The target is the 10 kDa anti-sigma factor of Enterobacteria phage T4.

Target sequence: MNKNIDTVREIITVASILIKFSREDIVENRANFIAFLNEIGVTHEGRKLNQNSFRKIVSELTQEDKKTLIDEFNEGFEGVYRYLEMYTNK

Starting minibinder sequence: MEEKTLAELLKEMRKRKLSPAAINKVLDRSGELFKRLMAKANGPSLARVEVPPEEVEAFEKAVDEVEEEEKQ

Modelled complex:
């Protein structure tokens, strides 16, 4: 079964790590962030991410999935849901 | 005895399937290491920064400790 939420969970986890250590500059540049994700082995359905698949995966999240992710990241990963909203508006 | 890249450390942590709260605890215990590593390179090449073996061991110990705490 396709698990977009699982891939987005990994994406948000990595973004949160970068933000925690003052490297939001990487997250803010989509091409660099995707390259970083690929370097650490984040995949979707066995394939490397690219800008098209990244946008599609994030845009297909339901509001319930977004809430689940925000709840999971509540402790110590503040602000991560802003990146979800940024990606889903595009 | 062997060095790992930052990417390899993150891949191994991801395999543990830790909750976000657990990941944050690991990062807090390893904060000085990650601050130094995160400062070393631009963009995606940050993933290839090498981590000395003694720091790899300290990180892996922190992961083990957090996993044990999460079992309670």

All structures and outcomes below are computational predictions, and none has been tested experimentally.

## Design 1: A41Q

The loop mutation A41Q is predicted to improve binding. Like alanine, glutamine makes a backbone hydrogen bond to target R23, so its own contacts do not explain the gain. The benefit may be indirect, as binder P44 now reaches target F36, and binder L46 reaches target R23 and I26. This design becomes the parent sequence.

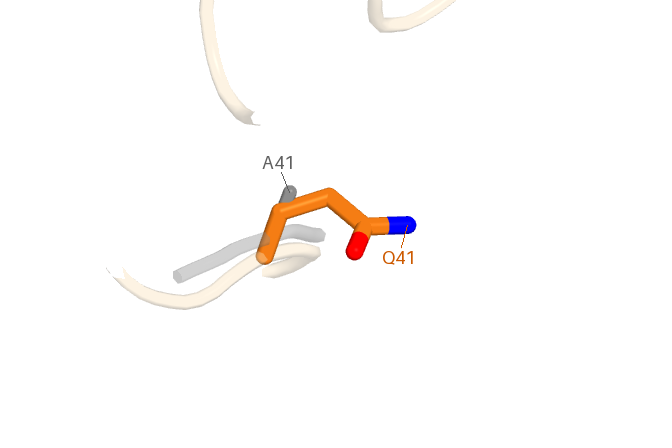
A41Q, with the old side chain in gray and the new in orange; target residues, otherwise blue, are too distant to appear. Dashes in these pictures mark polar contacts in a single prediction; the text counts only contacts that most of the models share.

## Design 2: K11F

With K11F in helix 1, the design is predicted to bind worse than the parent sequence. Both side chains only graze target I40, so the ring apparently finds little surface to bury, while binder N24 loses its hydrogen bond to target K20. Lysine stays.

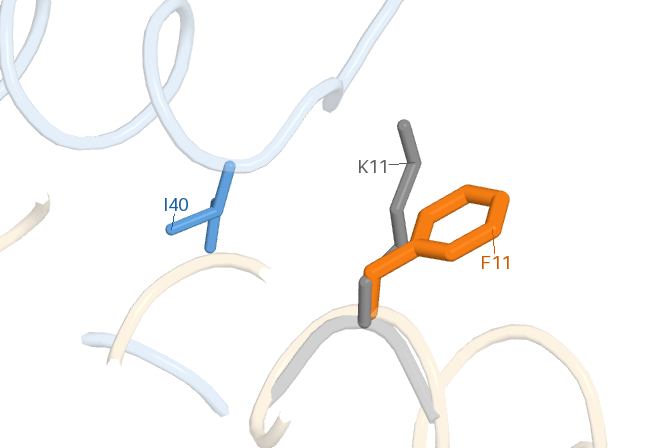
K11F beside target I40.

## Design 3: R48F

R48F, in helix 4, leaves predicted binding essentially unchanged and is not adopted. The salt bridge to target E39 gives way to a ring lying against the same residue, which suggests that packing can substitute for charge pairing here.

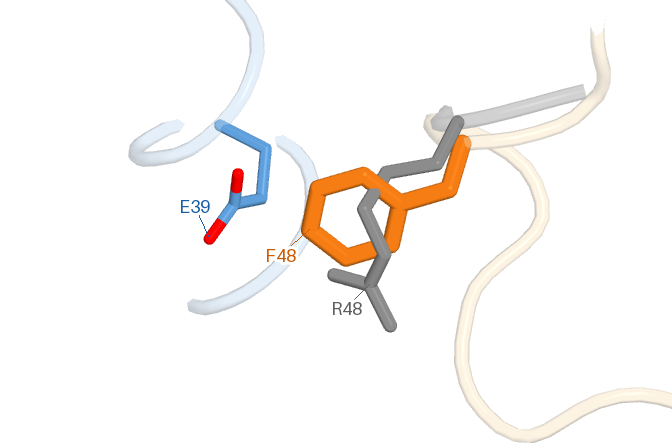
R48F beside target E39.

## Design 4: N42E

The predicted effect of the loop mutation N42E is negative, and it is discarded. Glutamate could in principle pair with target R23, but it remains as peripheral as asparagine. The cost may lie elsewhere, since binder R14, L27 and P44 separate from target V42, F77 and F36, respectively.

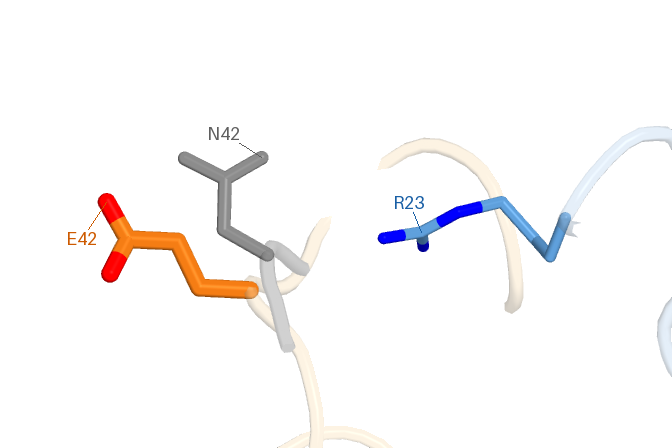
N42E near target R23.

## Design 5: A47F

Introducing A47F into helix 4 gives a design predicted to bind far worse. Alanine rests against target F36 and E39, whereas phenylalanine meets target L18, F36 and I40. Binder L10 meanwhile loses target I17 and F36, suggesting that the ring crowds out helix 1. Alanine is retained.

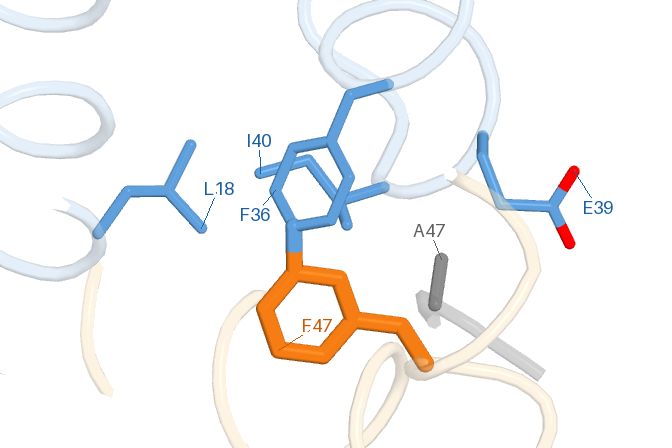
A47F among target L18, F36, E39 and I40.

## Design 6: R48A

R48A has a negative predicted effect and is dropped. Alanine cannot form the salt bridge and scarcely reaches target E39. Since phenylalanine is tolerated, this position seems to need a side chain large enough to lie against E39, charged or not.

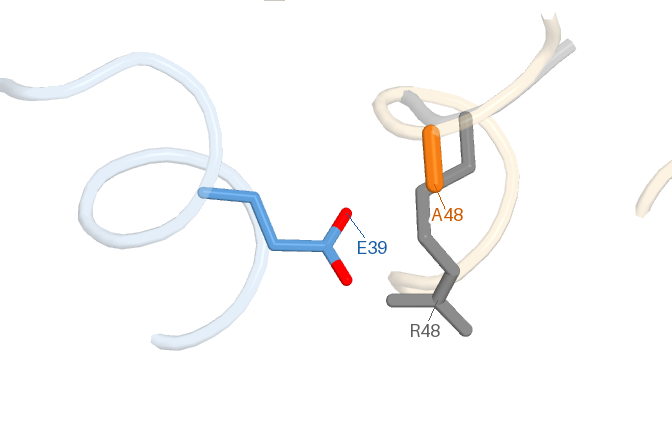
R48A near target E39.

## Design 7: L46W

The design carrying L46W in helix 4 is predicted to bind worse, so leucine stays. Tryptophan keeps the contacts with target R23, I26 and F36 and adds L18, but binder L10, R14 and I23 lose target F36, V42 and I17, respectively. Its bulk may unseat the other helices.

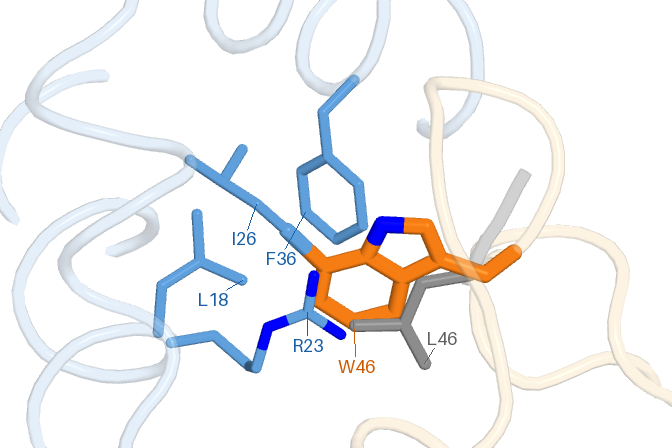
L46W among target L18, R23, I26 and F36.

## Design 8: R14L

For R14L, in helix 1, the predicted effect is positive. Arginine forms a salt bridge with target E10, donates a hydrogen bond to the backbone of target I40 and touches target V42; leucine exchanges these for contact with target T13. The contacts alone do not explain the gain, although leucine may avoid the cost of stripping water from a charged group. R14L joins A41Q in the parent sequence.

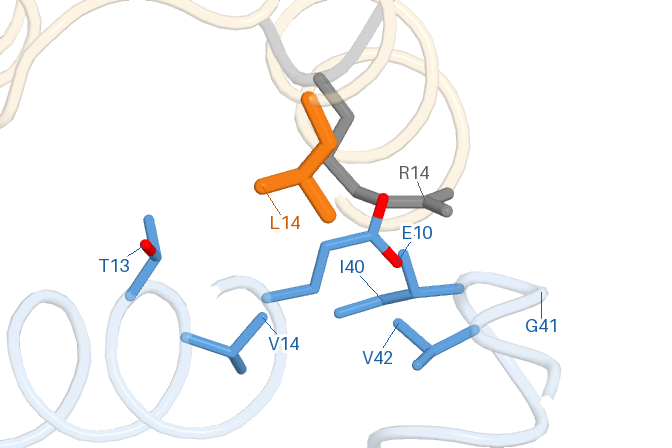
R14L with target E10, T13, V14, I40, G41 and V42.

## Design 9: P20W, L27Y and M38Q

Together, P20W and L27Y in helix 2 and M38Q in helix 3 are predicted to weaken binding. Tryptophan abandons target E72 and F77 for S16, I17 and a hydrogen bond to E75, and tyrosine also loses target F77. Glutamine keeps target F21 but gives up methionine's contacts with L18 and R23, including the backbone hydrogen bond. Added polarity may suit this largely nonpolar surface poorly, but no single mutation can be blamed. None is kept.

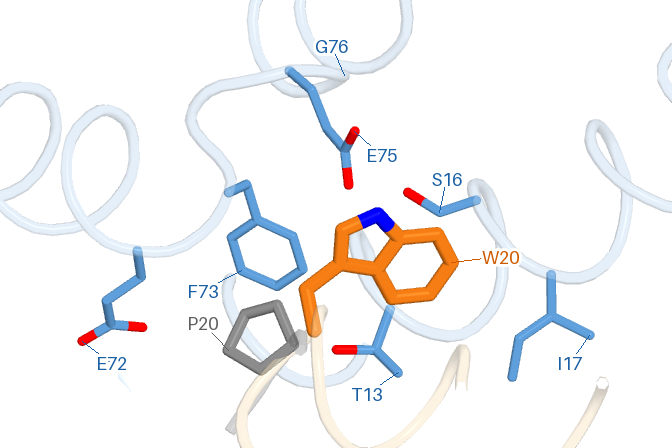
P20W with nearby target residues, including S16, I17, F73 and E75.

## Design 10: F34Y

Predicted binding is about the same with F34Y in helix 3. Either ring lies against target F21, and the hydroxyl gains no hydrogen bond to the target. Contacts gained and lost nearby may cancel out, and the parent sequence stands.

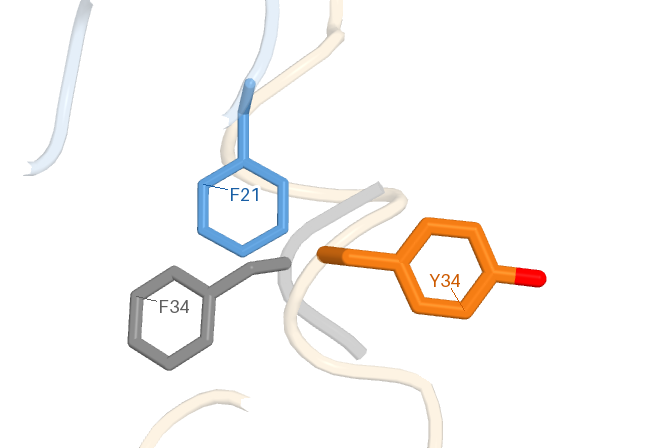
F34Y beside target F21.

## Design 11: A7F

A7F, in helix 1, has a strongly negative predicted effect and is rejected. Phenylalanine touches target I40, as alanine does, but binder L10 and K11 both lose that residue, and L10 also loses target F36. The larger side chain plausibly props the helix away from the surface.

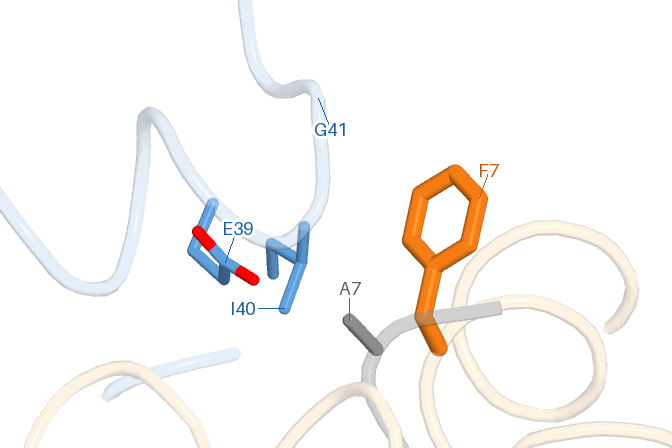
A7F with target E39, I40 and G41.

## Design 12: P20Y, I23V and A47Y

The combination of P20Y, I23V and A47Y is predicted to bind worse and is set aside. In helix 2, binder Y20 hydrogen bonds to target S16 and binder V23 meets target T13, but both positions lose target F77. In helix 4, binder Y47 merely retains alanine's partners, target F36 and E39. Uncovering F77 may contribute, although the individual effects cannot be separated.

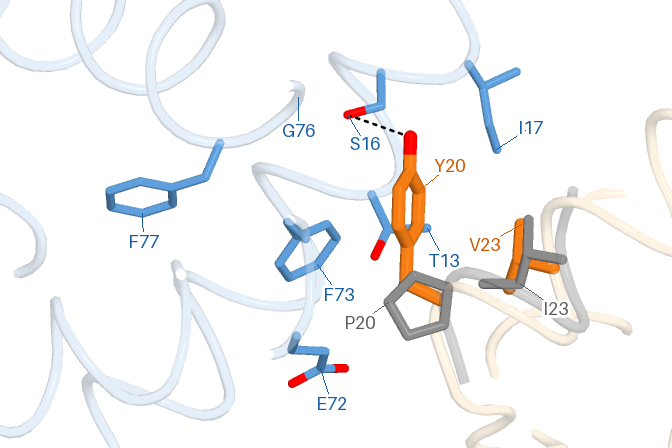
P20Y and I23V with nearby target residues, including T13, S16, F73 and F77.

## Design 13: A7T, P20H and I23M

With A7T, P20H and I23M, predicted binding is far worse. Threonine adds target F36, methionine adds target T13 and I17, and histidine trades target E72 for a hydrogen bond to the E75 backbone. These gains may disturb the existing fit, as binder L10 and L27 lose target F36 and I17, respectively, and binder N24 loses its hydrogen bond to target K20. Which mutation is responsible is unclear, and none is carried forward.

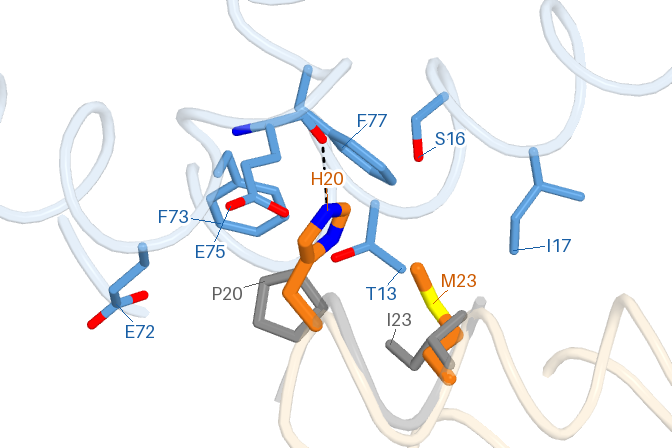
P20H and I23M with nearby target residues, including T13, I17, F73, E75 and F77.

## Design 14: K35E, M38F and Q41G

Combining K35E and M38F in helix 3 with Q41G in the loop yields a design predicted to bind better. Binder F38 keeps methionine's contacts with target L18, F21 and R23 and extends to I17. Binder E35 still touches target F21, and the backbone hydrogen bonds from binder positions 38 and 41 to target R23 persist. Binder L10 and I23 also gain target I17, although binder I23 and L27 lose target F77. Fuller burial of I17 is a plausible explanation, but the credit belongs to the group, and all three mutations are kept.

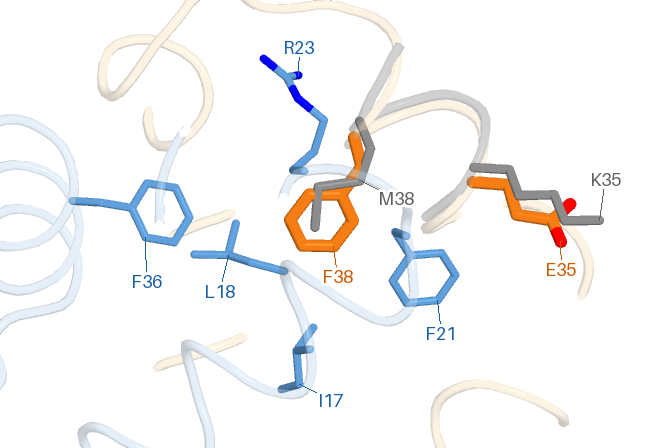
M38F and K35E with target I17, L18, F21, R23 and F36.

## What the predictions favor

Design 14 is the best overall. It carries R14L, K35E, M38F and A41G relative to the starting sequence and is predicted to bind far better, with moderate confidence in the modelled interface.

Final sequence: MEEKTLAELLKEMLKRKLSPAAINKVLDRSGELFERLFAKGNGPSLARVEVPPEEVEAFEKAVDEVEEEEKQ

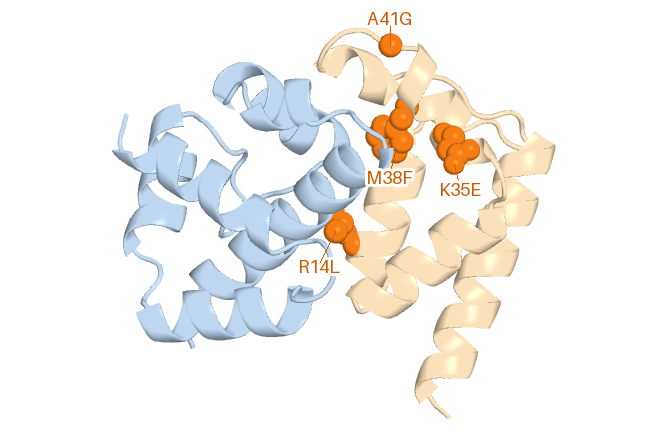
The final complex, with the target in pale blue, the binder in pale orange and side chains differing from the start as orange spheres.

The predictions favor nonpolar side chains fitted closely over target I17, L18, F21, F36 and I40. Binder L10, I23, L27, F34, F38 and L46 supply this cover, while binder P20 lies against target F73 and F77. Leucine is preferred to arginine at binder position 14, and position 34 accepts phenylalanine or tyrosine. Target R23 is held through backbone hydrogen bonds from binder positions 38 and 41, and target E39 by a large side chain at binder position 48.

The mutations to avoid are large aromatics at binder positions 7, 11, 46 and 47, glutamate at 42 and alanine at 48. Replacing binder P20 is also disfavored, though tested only in combinations. Above all, the predictions favor keeping alanine at binder positions 7 and 47, where a small side chain appears to let neighboring residues reach the target.